# Exploring a nanobody interface, swap by swap

The target is a bacterial HTH araC/xylS-type domain-containing protein.

Target sequence: MTGTPDARLRELALLRRVRDRIDREYAQPLDVEALARGVHLSAGHLSRQFRAAYGESPYSYLMTRRIERAMTLLRRGDLSVTDVCFAVGCSSLGTFSTRFSELVGMSPSEYKRLAADDGAGIPSCVAKQVMRPIRQSSRSSDTAPPSSSQGAGQDVRNREAVAGPRS

Starting nanobody, numbered sequentially along its chain: QLQLVESGGGLVQAGGSLRLSCTASGRAFSMGWFRQGPGKEREFVARIFWAVGETYYADSVKGRFTISRDNAKNTLYLQMNSLKSEDTAVYYCAAKHFPANGGGSVLVSWGKGTRVTVSS

In silico complex, binder last:
Amino acid sequence: MTGTPDARLRELALLRRVRDRIDREYAQPLDVEALARGVHLSAGHLSRQFRAAYGESPYSYLMTRRIERAMTLLRRGDLSVTDVCFAVGCSSLGTFSTRFSELVGMSPSEYKRLAADDGAGIPSCVAKQVMRPIRQSSRSSDTAPPSSSQGAGQDVRNREAVAGPRS
Amino acid sequence: QLQLVESGGGLVQAGGSLRLSCTASGRAFSMGWFRQGPGKEREFVARIFWAVGETYYADSVKGRFTISRDNAKNTLYLQMNSLKSEDTAVYYCAAKHFPANGGGSVLVSWGKGTRVTVSS
Repeated sequence: MTGTPDARLRELALLRRVRDRIDREYAQPLDVEALARGVHLSAGHLSRQFRAAYGESPYSYLMTRRIERAMTLLRRGDLSVTDVCFAVGCSSLGTFSTRFSELVGMSPSEYKRLAADDGAGIPSCVAKQVMRPIRQSSRSSDTAPPSSSQGAGQDVRNREAVAGPRS
Repeated sequence: QLQLVESGGGLVQAGGSLRLSCTASGRAFSMGWFRQGPGKEREFVARIFWAVGETYYADSVKGRFTISRDNAKNTLYLQMNSLKSEDTAVYYCAAKHFPANGGGSVLVSWGKGTRVTVSS
């Protein structure tokens, strides 16, 4: 199905408004329904079109912004992990810590400590198994925080996919 | 999900330089380079957290390699200077990201690799 060029340009402008709102308001209690209402789209349509334009859903975009800001705040060193969690708009410290660890490769506490030491080489130099992105081993590594600051560079499930990183 | 395409590998003399590129089909939280030499396990080379700009390097390449990015092109670079025979490897681009469908766990995507051979 083809849209007219003008209709497509108008829709891209609405999607940019949503992105800009997330960029501005990520620390507020946002949800897809509120974002969609603000541009007069259904939540499902917004999610599909946002993903087509930006490569990820509105919720994933929001969480990414929150974790990026959290890294900045933790590097400053003047806020606790709990304070940073709530400052970036997360309501659950457990969820925040899990998402932070998934994306960054170490816990928020480890990140804060190593950033205070101006530590380079964090993942490989300190972690036990360096090639462990989170890709699937799921399981016990999800329930235990990475130790040894570890953290890092992580994955996964790499054991299972040793033959090929084609995923 | 995320497609990563490396380029820039080749044969180069020791002491020479080479620049690898990796173009991504979408945004990542972080991207990096790993390498696997003959008969060795894959090892970390360098990583950049995309938005915040922090970079990390393996000790064996510090001072010789520079990771960088071009946000407008979704392209990651690795400038490799003062190459040594020990740098001979297949170099893989990797990215951490959320899946496009918006749910689920963070994923790691890998490129198919580009071969670098450093001759003495």

Every structure and outcome here is computed, and none comes from a binding experiment.

## 1. What does E54I/Y56W do?

Binder Glu54 forms a salt bridge with target Arg75 and a hydrogen bond to target Tyr111, while binder Tyr56 rests on target Ile122. Predicted binding is improved, making this the best design so far.

Ile54 lies against target Met71 and Arg75, and Trp56 spans target Val104, Met106, Tyr111, Ile122 and Val130. Binder Arg47 gains hydrogen bonds to the target backbone at Leu103 and Val104. The larger ring probably suits this hydrophobic patch, though either swap could contribute.

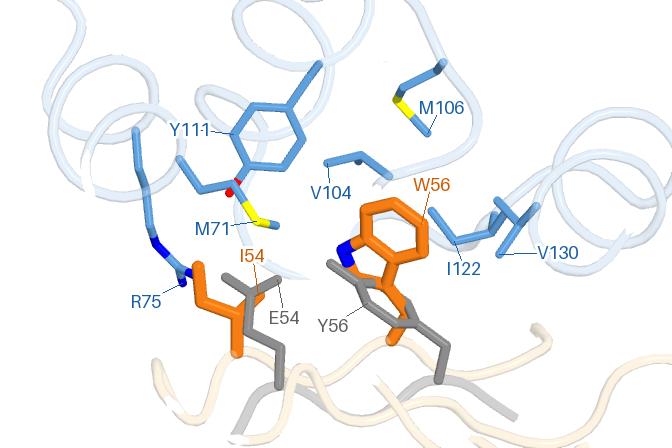
E54I/Y56W, with old side chains gray, new ones orange, and target residues including Arg75, Tyr111 and Ile122 blue. Only one of the repeated predictions is pictured each time, with dashes for its possible hydrogen bonds; some don't hold up in repeat predictions, and the text doesn't count them.

## 2. How does P99I/L107F fare?

Binder Pro99 grazes target Gly55 and Glu56, and binder Leu107 has no lasting contact. The pair is predicted to be tolerated, but brings no clear gain and is not kept. Ile99 finds no steady partner and Phe107 only brushes target Gln136, so the added bulk probably buries little surface.

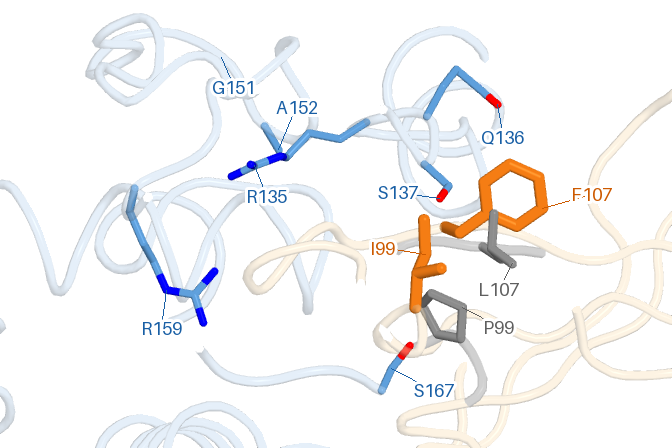
P99I/L107F, with target residues including Arg135, Gln136 and Ser137.

## 3. What follows from F29L/S105D?

Binder Phe29 sits against target Thr64, Ile67, Glu68, Leu103 and Val104, and binder Ser105 hydrogen-bonds to target Arg139. This candidate is far less likely to bind, by the model, and is dropped. It cannot be placed reliably on the target. Leucine may fill the ring's space poorly, but Asp105 could also be responsible.

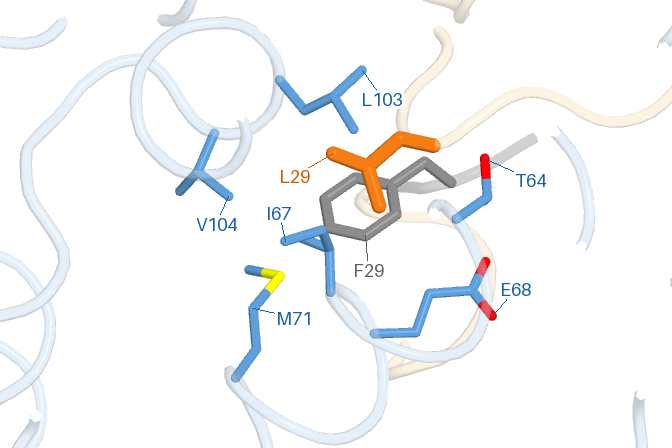
F29L, with target residues including Ile67, Leu103 and Val104.

## 4. What happens with W56Y/V108I?

Binder Trp56 covers the patch around target Ile122, and binder Val108 leans on target Met131. Predicted binding is greatly reduced, so the pair is discarded.

Tyr56 only skims target Arg75 and Tyr111, Ile108 hardly reaches target Ala152, and binder Arg47 loses its bond to target Val104. Poorer coverage by the smaller ring is a plausible cause.

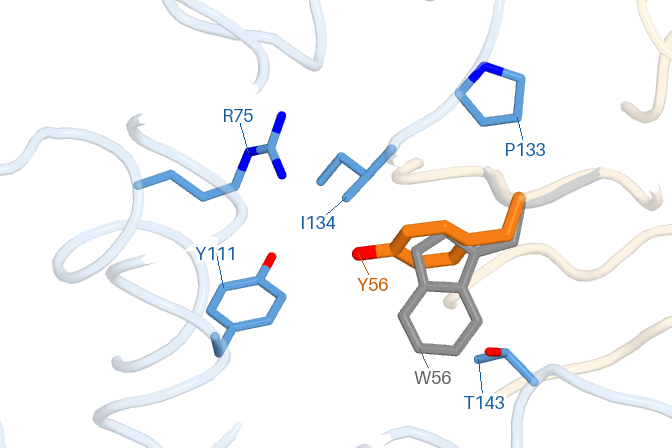
W56Y near target Arg75 and Tyr111, with the old binder laid onto the new pose.

## 5. What is the effect of A95S/F98D?

Binder Ala95 lightly touches target Met131, while binder Phe98 presses on target Ser60 and Leu103. The swaps are predicted to be damaging and are left behind.

Ser95 keeps the faint contact. Asp98 hydrogen-bonds to target Ser60 and forms a salt bridge with target Arg99, but leaves Leu103. These polar links may not repay the lost aromatic packing and the cost of stripping water from a charge.

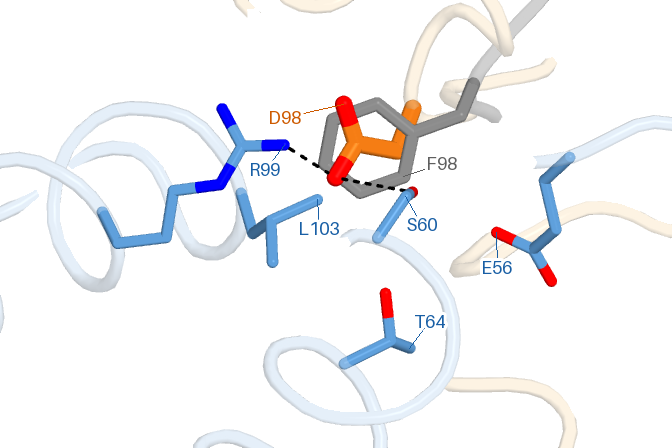
F98D, with target residues including Ser60, Arg99 and Leu103.

## 6. Where does P99G/G102P lead?

Binder Pro99 grazes target Gly55 and Glu56, and binder Gly102 skims target Arg51 and Ser57. The pair is predicted to be advantageous and gives the new best design so far.

Gly99 has no steady partner, and Pro102 just brushes target Ser57 and Tyr59. However, binder Phe98 now reaches target Met63, and the backbone of binder Gly103 hydrogen-bonds to target Arg99. Moving the rigid proline may reshape the loop to its neighbours' benefit.

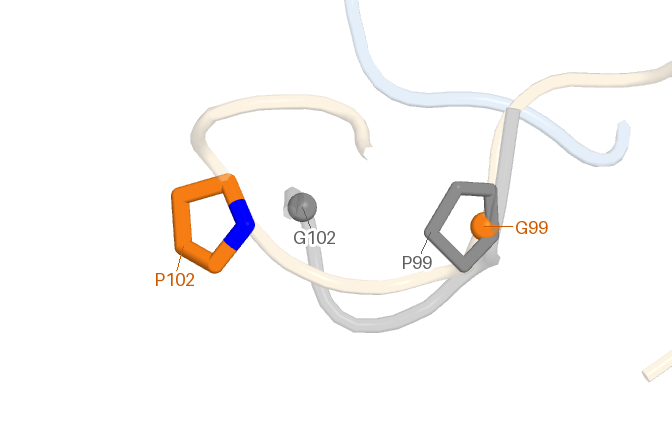
P99G/G102P, with the old binder laid onto the new pose.

## 7. What comes of F29I/F49Y?

Binder Phe29 contacts target Ile67, Glu68, Leu103 and Val104, and binder Phe49 lies on target Met71 and Val104. Predicted binding is sharply reduced, and the candidate is rejected. No dependable pose emerges. Isoleucine may fit poorly where a flat ring sat, or tyrosine's hydroxyl may be unwelcome on a nonpolar surface.

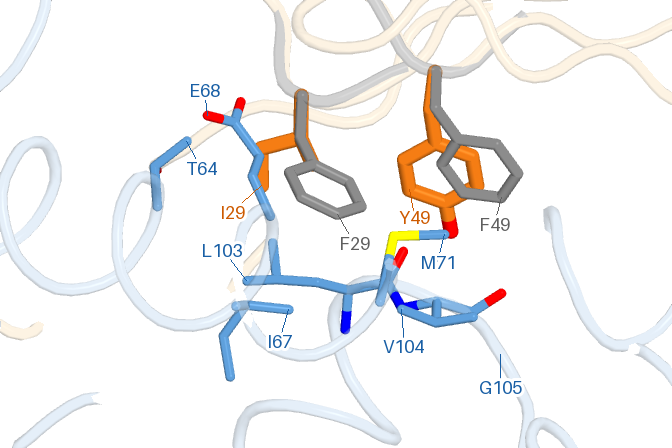
F29I/F49Y laid onto the earlier pose, near target Ile67, Met71 and Val104.

## 8. What does I54E/W56Y change?

These swaps restore two starting residues. Binder Ile54 now only brushes target Met71, Arg75 and Tyr111, while binder Trp56 covers target Met106, Tyr111, Ile122 and Val130. By the model, this candidate is less likely to bind, so Ile54 and Trp56 stay.

Glu54 regains its salt bridge and hydrogen bond. Tyr56 holds only target Ile122, by packing and a backbone hydrogen bond, and binder Arg47 loses both bonds to the target backbone. Broad nonpolar coverage and the pose accompanying it seem worth more than the salt bridge.

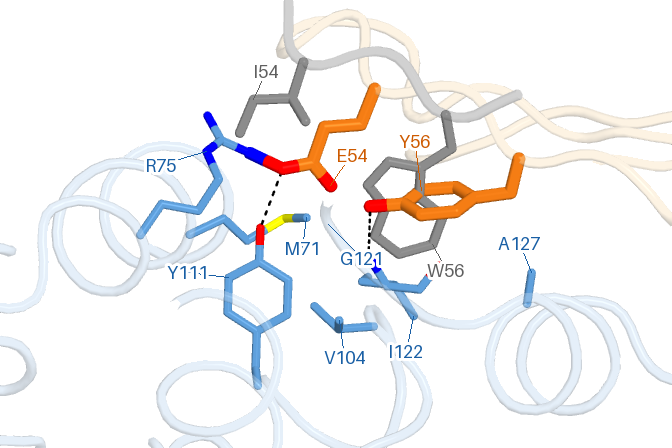
I54E/W56Y, with target residues including Arg75, Tyr111 and Ile122.

## 9. How does F29M/G103S compare?

Binder Phe29 nestles among target Ile67, Glu68, Leu103 and Val104, and binder Gly103 bonds through its backbone to target Arg99. The pair is predicted to be severely damaging and is not adopted.

Ser103 keeps that bond. Met29 touches target Thr64, Ile67 and Leu103 but misses Glu68 and Val104. A flexible chain may replace the ring poorly, even though binder Arg27 gains a salt bridge to target Glu68.

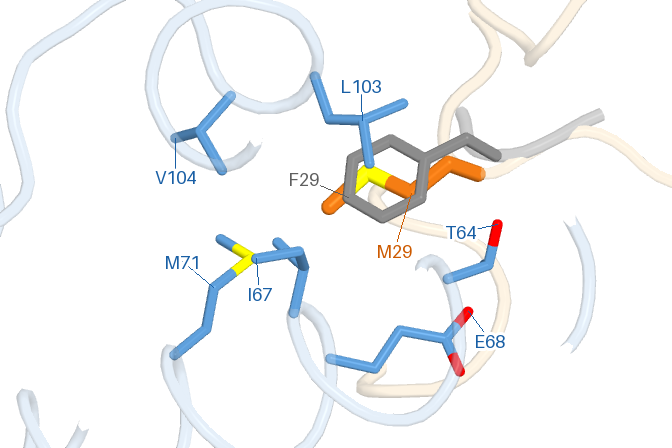
F29M, with target residues including Thr64, Ile67 and Leu103.

## 10. What about V52H/A95V?

Binder Val52 rests on target Glu68, and binder Ala95 grazes target Met131. Predicted binding is reduced, and neither swap is kept.

His52 lies against target Glu68 and Met71 and hydrogen-bonds to target Thr72 and the Glu68 backbone, while Val95 has no lasting contact. The contacts mostly grow, so they do not explain the result.

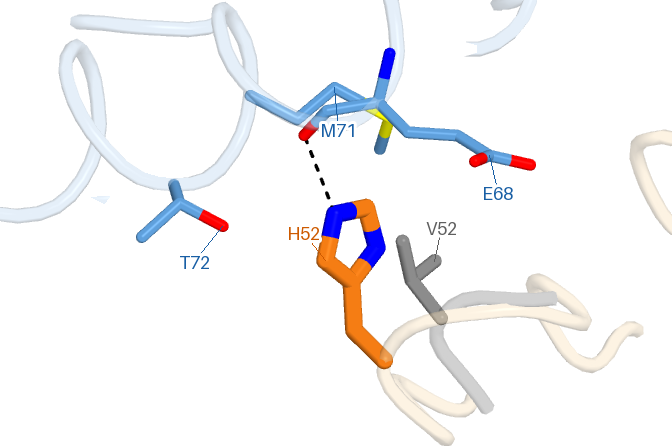
V52H, with target Glu68, Met71 and Thr72.

## 11. What does R27G/S30G do?

Binder Arg27 just reaches target Tyr54, and binder Ser30 has no steady target partner. The model makes this candidate much less likely to bind, and it is set aside.

Neither glycine engages the target. Binder Trp56 loses target Val130, and binder Gly104 loses a backbone hydrogen bond to target Arg99. Two glycines may loosen the loop carrying binder Phe29.

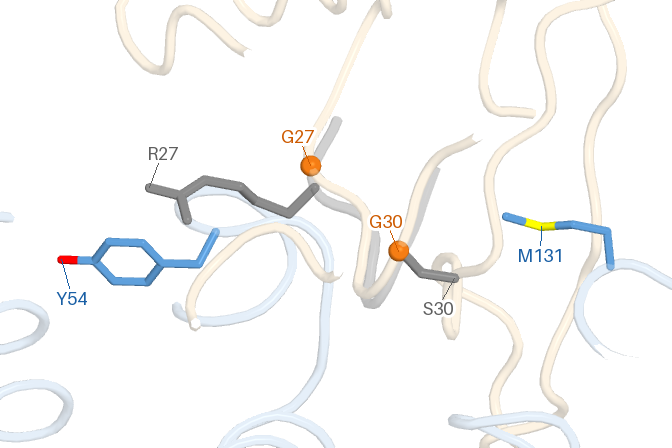
R27G/S30G, with target Tyr54 and Met131.

## 12. How does W56Y/L107K turn out?

Binder Trp56 spans target Met106, Tyr111, Ile122 and Val130, whereas binder Leu107 makes no stable contact. Predicted binding is greatly reduced, leaving the best design so far in place.

The nanobody docks differently, with Tyr56 against target Glu56 and hydrogen-bonded to target Arg99. Lys107 finds no steady partner. Tryptophan may help anchor the earlier pose, although the added charge could also matter.

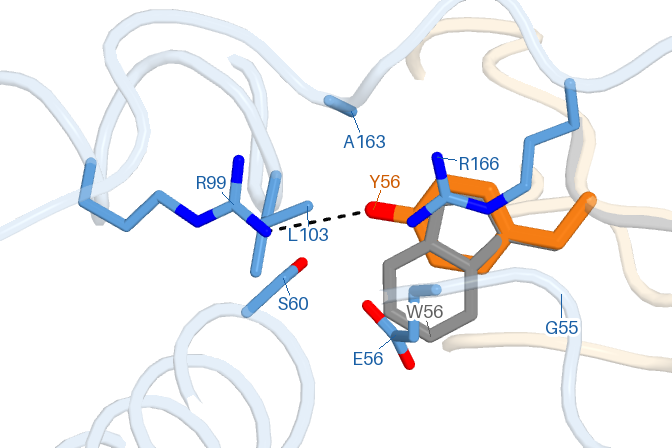
W56Y near target Glu56 and Arg99, with the old binder laid onto the new pose.

## 13. What results from S30L/V108Q?

Binder Ser30 has no lasting target contact, and binder Val108 sits on target Pro133. These swaps are predicted to be highly damaging and are dropped. With no trustworthy pose, the cause is uncertain: polar glutamine may suit the proline surface poorly, or leucine may disturb the loop beside binder Phe29.

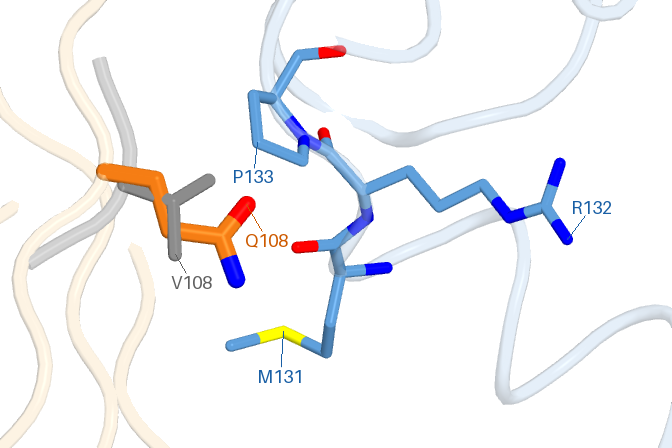
V108Q laid onto the earlier pose, with target Met131, Arg132 and Pro133.

## 14. What happens with R27Y/F29D?

Binder Arg27 skims target Tyr54, and binder Phe29 meets target Ile67, Glu68, Leu103 and Val104. This candidate is far less likely to bind, by the model, and is discarded. Its placement is unreliable. Aspartate would plausibly be costly among nonpolar residues and beside negatively charged Glu68, though Tyr27 may contribute.

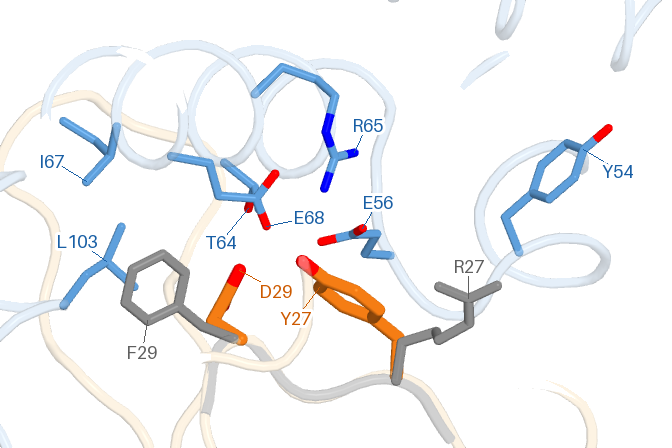
R27Y/F29D laid onto the earlier pose, near target Tyr54, Ile67 and Glu68.

## 15. How does H97G/V108I fare?

Binder His97 has no steady target partner, and binder Val108 rests on target Pro133. Predicted binding is improved, and both swaps are kept.

Gly97 brushes target Leu103, and Ile108 grazes target Ile134. Binder Phe29 gains target Met71 and binder Phe98 gains target Arg99, although the backbone bonds to Arg99 and the contact with target Val130 disappear. Glycine may let the rings settle better. V108I also appeared in candidate 4, so its own contribution is unclear.

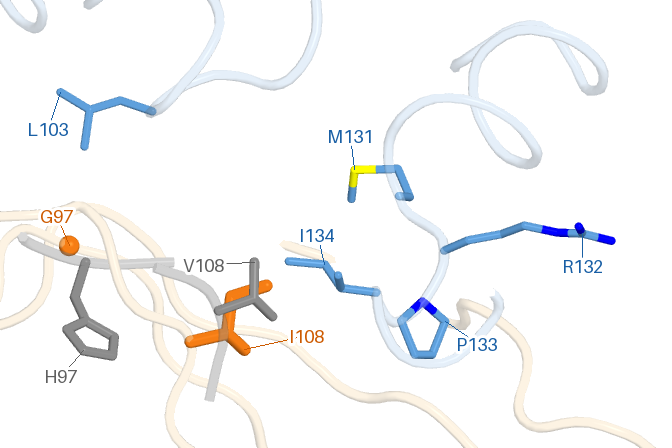
H97G/V108I, with target residues including Leu103, Pro133 and Ile134.

## Which design comes out best?

Candidate 15 carries E54I/Y56W/H97G/P99G/G102P/V108I. Its predicted binding is greatly improved over the start, and its interface is modelled with confidence.

Final sequence: QLQLVESGGGLVQAGGSLRLSCTASGRAFSMGWFRQGPGKEREFVARIFWAVGITWYADSVKGRFTISRDNAKNTLYLQMNSLKSEDTAVYYCAAKGFGANPGGSVLISWGKGTRVTVSS

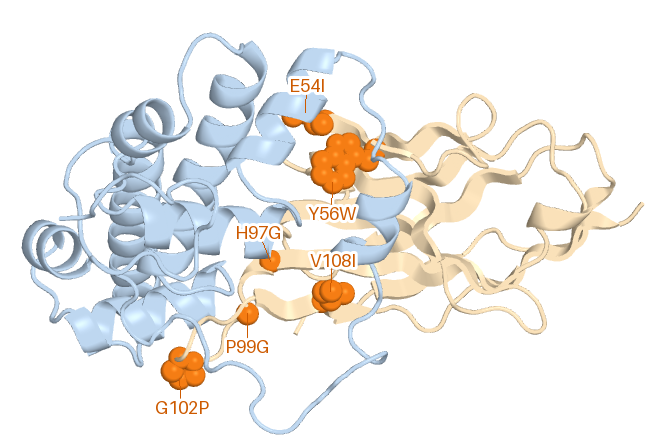
The final complex, with the target pale blue, the binder pale orange and side chains that differ from the start as orange spheres.

## What does this target want from a binder?

The predictions favor aromatic rings on the target's nonpolar surfaces. Binder Phe29 and Phe49 share the helical surface around target Met71 and Val104. Binder Phe98 covers target Ser60, Met63, Arg99 and Leu103, and binder Trp56 covers target Met106, Tyr111 and Ile122.

Smaller nonpolar side chains fill in around them: binder Ala51 and Val52 on target Glu68, binder Ile54 on target Arg75, and binder Val106 on target Glu102 and Leu103. Binder Arg47 and Lys96 donate hydrogen bonds to the target backbone from Glu102 to Val104. The favored binder loop has Gly97, Gly99 and Pro102, probably for shape.

Because swaps always came in pairs, advice on single positions is an inference. On the binder, the predictions favor keeping Phe29 and its neighbours Arg27 and Ser30, and avoiding tyrosine at 56 or aspartate at 98, even when these offer new polar bonds.